Q: A binder has to pay for stripping water from polar backbone and charged side chains while finding nonpolar surface to cover. This site, on a putative hexapeptide transferase family protein from Flavobacteriaceae, presents all of these, largely on loops. How can we judge which side chains suit it?

The target sequence is: MKKDIYLIGVGNYTEVIIELAQDCGFNIKGLYHYNHERLGEKVLGYPIIGCTEDLYQKDITGKNFAVTMGNNKMRHEIASKLRNLGAHTPNLIHPRAFISPSATLGQGCFIHLNAKISTNCTLGNDCVIDFNSLVAHHATLADACYMSSLAMVGSYCNIGERVLLGMNSLIIPLNLSIGNDCIVGAKSNVTKSFPEKCVLVGNPARKIKETE

The starting minibinder, 76 residues long, is: SDEFFEEFEAWVKSLTPAEIKAVAEKLGNRLKEVMSDPEPDHRVVQMIVTMLGIIVDVDPDLKPQVGKVFDEVFNQ

Predicted structure:
């Protein structure tokens, strides 16, 4: 018997998560949009049945949700609100992903096809590990990180909250720390630690800032 | 794909400084537009960030302008 799930979001990434939820064996009951303007429309055949703010006023205890916003802060805030109201945000782990038995994951994570989470990794809540990405052994990701396809976090590295790692980016396995709210551009190679709120690009990656 | 960014860099290198500045302005404006969407497309965000990084590599004089856009969009 399949478990029911509802999706928050109606954008292009929502389509990706529809497929992931199906691969995980969930029965998708409907989608929620941030307003009422698209009520009754369908995404891949699934109806938009309500507005997200309406959920905060209902008894949603025990219901399963997947929050499909690609924006890290928005995904985390919505998922946290739903959990605080007694809903569940299960991890959606593709059957062909690899998760080490010693890894620890929070709630609300999406682990896509061929993603690999190695020995003794720790991931917080609401992380997205996209297609073919690698979290190398003993790495940590805090809440609401997004690793785009083919991204790699090197061994023993510590990634802060809400970090976006661009496609095919690399954090070198040199025990690096990347602060909260950093953005690493696609194909960037990060070779040293950076504080919070940096936009990092290039090989070797450097921060882009108005004054520096 | 990886080929896209290599082709973009080559194209930017073929431009005059004034043309490079105009491209940076268009990309910066596009980034602001994407981030104003209630559901920003994170894939477009990382693409534009990468392209602006390439522009700064080719024309370092644009680093303050690009950095200001990043601060306005991401670090309010």
């Amino acid at each position: 018997m399949k478990k029911d799930i509802y999706l928050i979001g109606v954008g292009n990434y929502t389509e990706v998560i529809i497929e992931l939820a199906q691969d995980c064996g969930f029965n998708i009951k409907g989608l929620y949009h941030y307003n009422h303007e698209r009520l009754g429309e369908k995404v891949l055949g699934y109806p938009i049945i309500g507005c997200t703010e309406d959920l905060y006023q209902k008894d949603i205890t025990g219901k399963n949700f997947a929050v499909t916003m690609g924006n890290n802060k928005m995904r985390h805030e919505i998922a946290s609100k739903l959990r605080n109201l007694g809903a569940h945000t299960p991890n959606l782990i593709h059957p062909r992903a690899f998760i080490s038995p010693s890894a620890t994951l929070g709630q609300g994570c999406f682990i896509h096809l061929n993603a690999k989470i190695s020995t003794n990794c720790t991931l917080g809540n609401d992380c997205v590990i996209d297609f073919n990405s690698l979290v190398a052994h003993h790495a940590t990701l805090a809440d609401a990180c997004y690793m785009s396809s083919l991204a790699m976090v090197g061994s023993y590295c510590n990634i802060g909250e809400r970090v976006l790692l661009g496609m095919n980016s690399l954090i070198i396995p040199l025990n690096l720390s990347i602060g909260n709210d950093c953005i690493v551009g696609a194909k960037s190679n990060v070779t040293k630690s950076f504080p919070e709120k940096c936009v990092l690009v290039g090989n070797p990656a450097r921060k882009i800032k108005e004054t520096e | 794909s990886d080929e896209f960014f290599e082709e973009f860099e080559a194209w930017v290198k073929s431009l005059t400084p004034a043309e490079i500045k105009a491209v940076a302005e268009k990309l910066g404006n596009r980034l602001k537009e994407v981030m104003s969407d209630p559901e920003p497309d994170h894939r477009v965000v990382q693409m534009i960030v990468t392209m602006l990084g390439i522009i700064v590599d080719v024309d370092p004089d644009l680093k303050p302008q690009v950095g200001k856009v990043f601060d306005e969009v991401f670090n309010q």

A: We compare each variant with the parent sequence, meaning the best design up to that point. All structures and outcomes here are computed predictions, and none has been confirmed by experiment.

Q: Predict the consequence of K63->E for target engagement.

A: Probably stronger engagement. In the binder's helix 4, K63 rests against target I208 and E212 and hydrogen bonds to the E212 backbone. Glutamate instead forms a salt bridge with target R206 and a hydrogen bond to the backbone of target K209. This stretch of the target is rich in basic residues, so a negative charge plausibly suits it better. The change is carried forward.

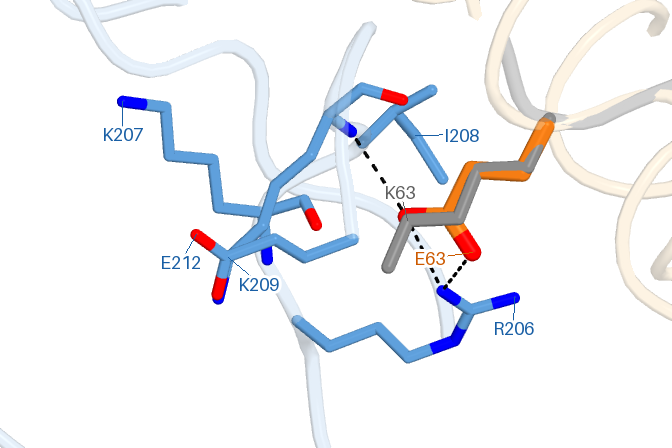
Binder K63->E beside target R206, I208, K209 and E212, with the old side chain gray, the new one orange and target residues blue. In every panel, a dashed line is a polar contact in that particular model; the description keeps to bonds found in a majority of the models.

Q: Suppose H42->R were present. Would this become a poorer binder of the target?

A: Yes, it is predicted to be far poorer. Binder H42, in helix 3, lies against target Y13, G70 and Y146 and hydrogen bonds to Y146. With arginine, the binder cannot be placed reliably, so there are no new contacts to interpret. A long, positive side chain may simply not fit here.

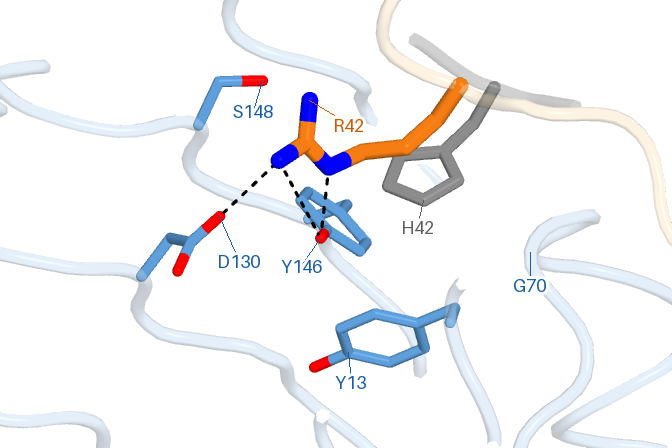
Binder H42->R with target Y13, G70, D130, Y146 and S148.

Q: Tell me whether V56->W affects how the binder binds the target.

A: It seems to: predicted binding weakens greatly. V56, in binder helix 3, makes a nonpolar contact with target I208, and the tryptophan variant yields no trustworthy arrangement of the complex. The likely difficulty is fitting a large indole ring into space suited to valine.

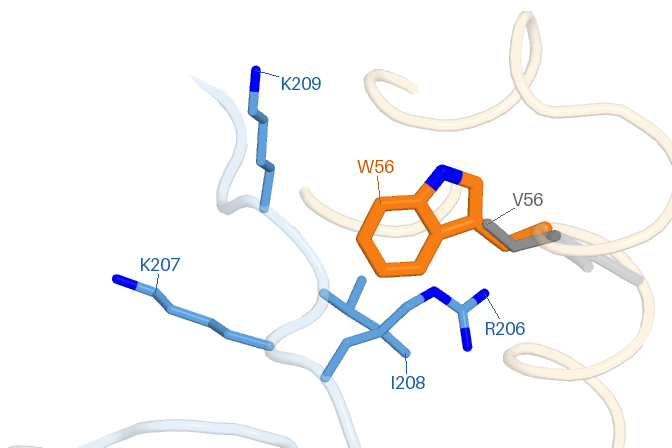
Binder V56->W with target R206, K207, I208 and K209.

Q: Is H42->F likely to be harmful to binding?

A: Yes, it is predicted to be harmful. Phenylalanine sits against target G70 and N71, giving up histidine's contacts with target Y13 and Y146. It supplies a ring but cannot make the hydrogen bond, which suggests that polar groups matter at this position.

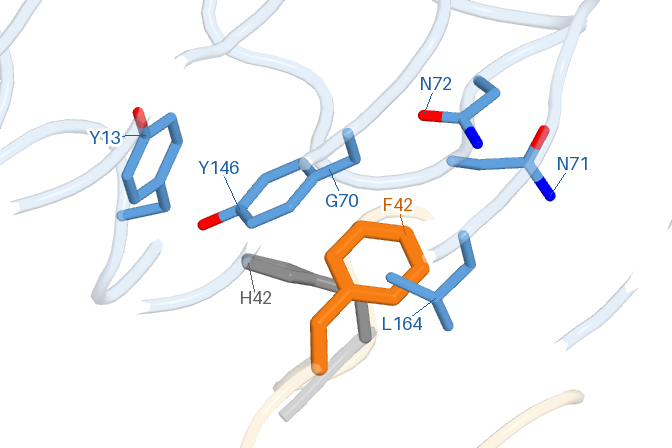
Binder H42->F with target Y13, G70, N71 and Y146.

Q: Give a verdict on P40->G: tighter, looser, or the same binding?

A: Much tighter, by prediction. P40, in the binder loop before helix 3, only grazes target N71 and M74, and glycine has no consistent target contact. The gain appears next door, where binder E39 now settles against target G9 and V10 and hydrogen bonds to the V10 backbone. Proline restricts the backbone while glycine frees it, so the loop can probably position E39 better. G40 joins E63 in the parent sequence.

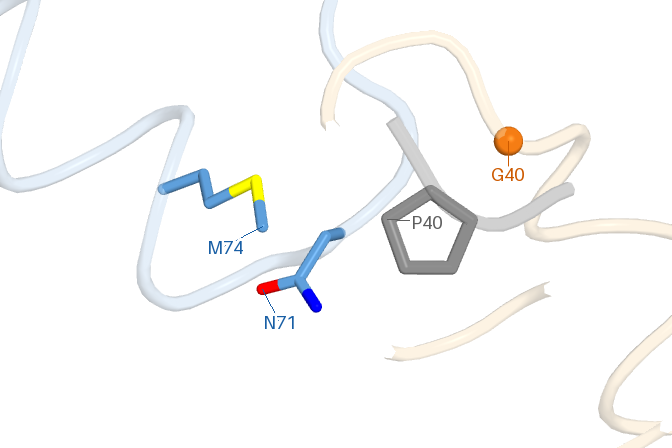
Binder P40->G with target N71 and M74.

Q: Should I prioritize E39->F when choosing which binders to make?

A: No, deprioritize it; predicted binding falls sharply. Binder E39 contacts target G9, V10, H33 and Y34 and hydrogen bonds to the backbone of V10 and G11. Phenylalanine keeps the packing and adds target M69, but loses the hydrogen bonds. Covering backbone amides without giving them a partner is costly, which may explain the drop.

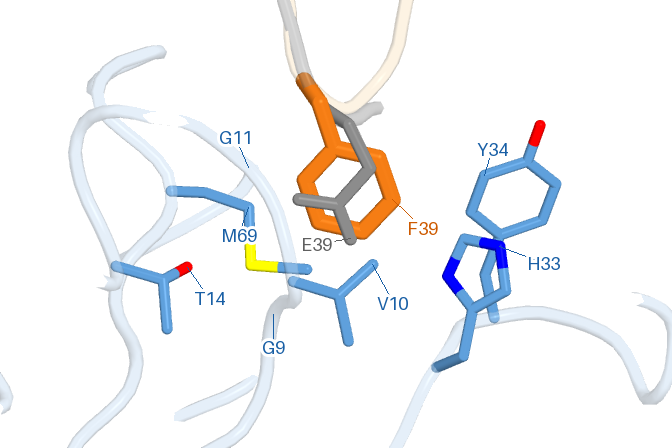
Binder E39->F with target G9, V10, G11, H33, Y34 and M69.

Q: What do you predict E39->V does to target engagement?

A: Probably weaker engagement. Valine retains only the contact with target Y34. It is short and nonpolar, so it neither reaches the target loop from G9 to G11 nor replaces the carboxylate's hydrogen bonds. The penalty may be smaller than phenylalanine's because valine leaves that backbone open to water.

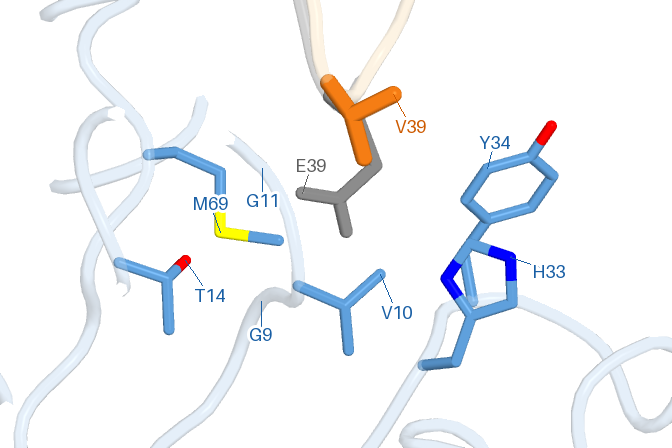
Binder E39->V with target G9, V10, G11, H33 and Y34.

Q: Suppose the binder carried G67->N. Would it bind more poorly?

A: Yes, poorer binding is expected. G67, in binder helix 4, just brushes target I208, K209 and E210. Asparagine makes fuller contact with them, but binder V56 loses its contact with I208. A side chain here may act as a wedge, adding local contact at the expense of neighboring packing.

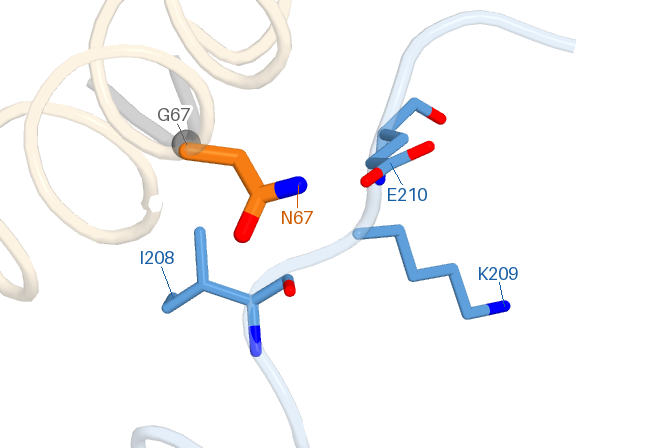
Binder G67->N with target I208, K209 and E210.

Q: Does F70->G affect how the binder binds?

A: It seems to: modelled binding becomes far weaker. From binder helix 4, F70 covers target V199 and I208, whereas glycine scarcely reaches V199. The binder also loses contacts from F5 to target K187, V56 to I208 and N75 to K197. Others appear, including binder V49 against V199, but they apparently cannot make up for the missing ring on this hydrophobic patch.

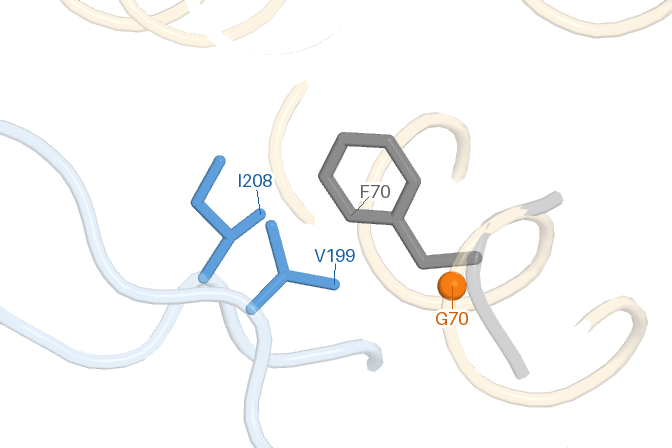
Binder F70->G with target V199 and I208.

Q: Is F70->Y likely to hurt binding?

A: Yes, the prediction is that it does. Tyrosine still lies on target V199 and I208, but binder V56 parts from I208. The added hydroxyl may need room or a polar partner and so shift the local packing.

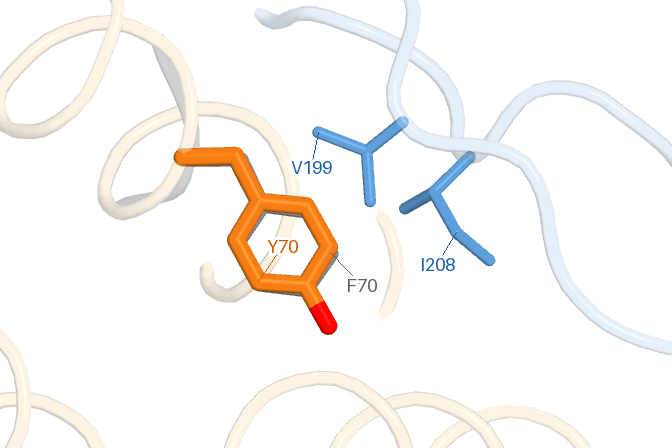
Binder F70->Y with target V199 and I208.

Q: What is the verdict on V66->F: tighter, looser, or the same?

A: Much looser in the prediction. Either side chain at this site in binder helix 4 only skims target I208. Elsewhere, binder M35 and Q46 gain contacts, while binder F5, T50 and V56 lose their packing against target K187, A186 and I208, respectively. The contacts at position 66 do not explain the result; the extra bulk may disturb how the binder's helices sit together.

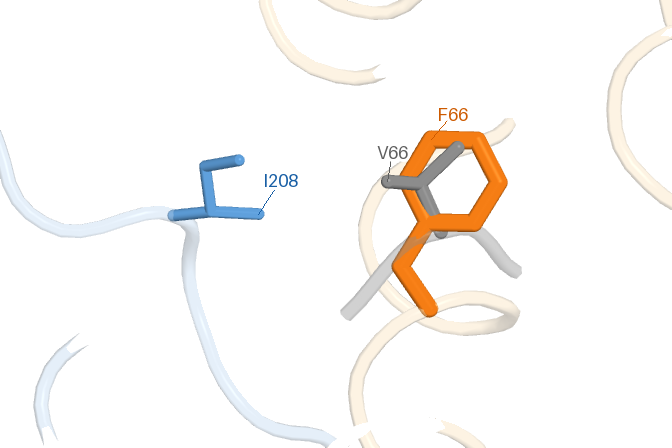
Binder V66->F with target I208.

Q: Should R43->F be a priority when choosing binders to make?

A: There is no particular reason; predicted binding is about unchanged. R43, in binder helix 3, has only glancing contact with target N12, Y13, V16 and Y146, and phenylalanine finds no lasting partner. Binder Q46 gains a hydrogen bond to target S148 and packing against M167, with no evident net benefit. The parent sequence keeps R43.

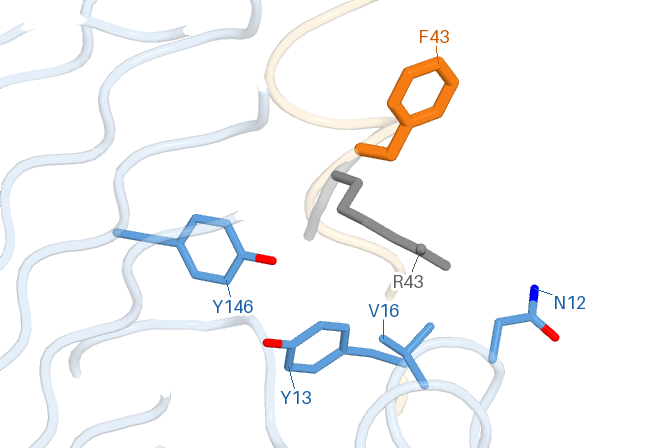
Binder R43->F with target N12, Y13, V16 and Y146.

Q: Predict the consequence of H42->N/D71->Q for target engagement.

A: Probably stronger engagement. In the current parent sequence, H42 rests on target G70 and N71. Asparagine hydrogen bonds to the target's G70 backbone and to N72, and lies against Y146 and L164. In binder helix 4, D71 sits near the like charge of target E210; neutral glutamine contacts E210 and hydrogen bonds to the backbone of target K197.

Binder M35 also gains contacts with target N71 and I183, and E39 trades target H33 for M69, while binder F5 and N75 let go of target K187 and K197. Better hydrogen bonding and relief of repulsion are both plausible causes, but neither change is tested alone. Both are carried forward.

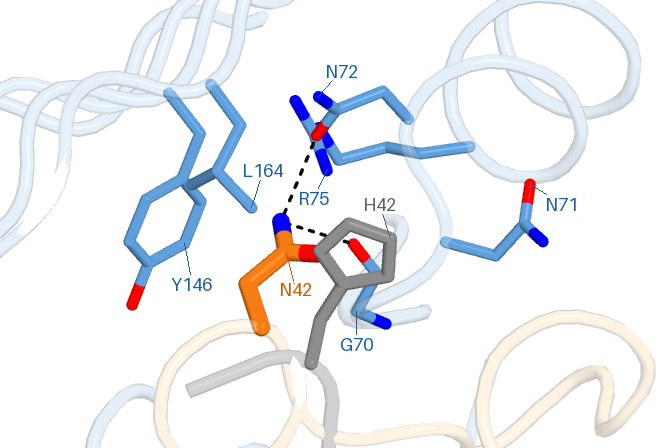
Binder H42->N with target G70, N71, N72, R75, Y146 and L164.

Q: Suppose R43->E were present. Would the binder be poorer for it?

A: No, it is predicted to be about as good as before. Where arginine makes only marginal contact, glutamate hydrogen bonds to target Y146 and S148, but also brings its negative charge near target D130. These effects may cancel, and R43 stays.

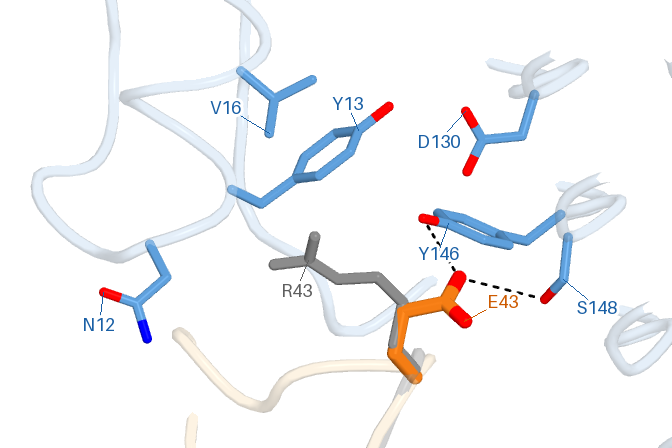
Binder R43->E with target Y13, D130, Y146 and S148.

Q: Tell me whether E39->I affects binding.

A: It seems to: computed binding weakens. Isoleucine keeps target Y34, and its backbone hydrogen bonds to the backbone of target G70 and N71. However, glutamate's contacts with target G9, V10, G11 and M69 disappear, as does binder Q71's hydrogen bond to target K197. As with phenylalanine and valine, the missing carboxylate is the likely cause.

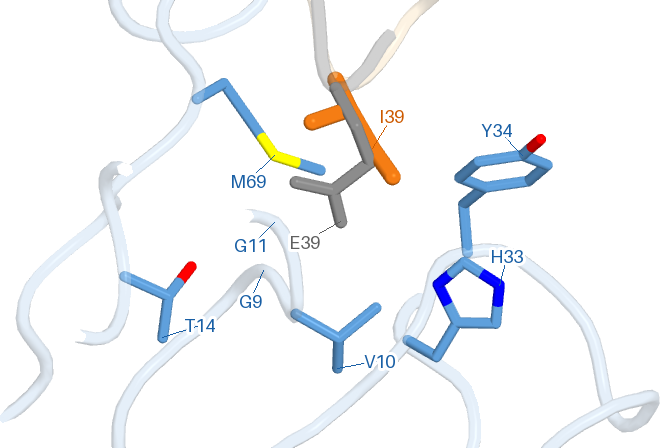
Binder E39->I with target G9, V10, G11, Y34 and M69.

Q: Which design ranks best overall?

A: The one with P40->G/H42->N/K63->E/D71->Q. It is predicted to bind far better than the start, and its interface is modelled with confidence.

Its sequence is: SDEFFEEFEAWVKSLTPAEIKAVAEKLGNRLKEVMSDPEGDNRVVQMIVTMLGIIVDVDPDLEPQVGKVFQEVFNQ

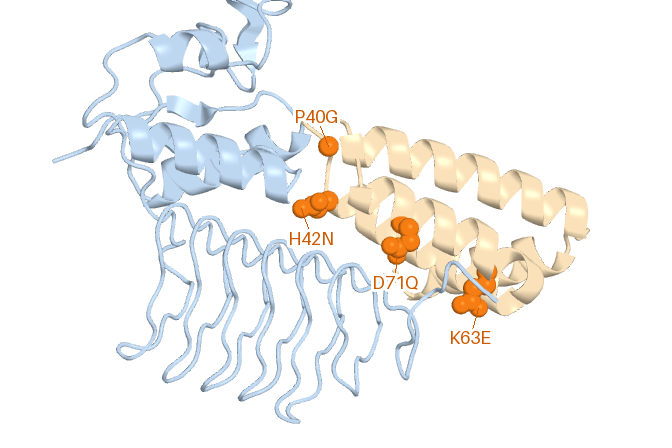
The whole final complex, with the target pale blue, the binder pale orange and side chains that differ from the start as orange spheres.

Q: What does this target want from a binder?

A: At the polar end of the site, the predictions favor glutamate at binder position 39, bonded to the backbone of target V10 and G11, with flexible glycine at 40. They favor neutral amides at 42 and 71, judged as a pair, and an acid at 63, which joins binder D57 in pairing with target R206.

On the hydrophobic surface formed by target I183, V199 and I208, they favor binder F70 with compact V56, V66 and G67 nearby. Binder V49 and F74 also cover this surface, and Q46 and T50 hydrogen bond to target backbone, though no variant probes them. Binder position 43 tolerates both replacements tried.

The predictions argue against nonpolar residues at 39, arginine or phenylalanine at 42, added bulk at 56, 66 or 67, and removing or hydroxylating the ring at 70.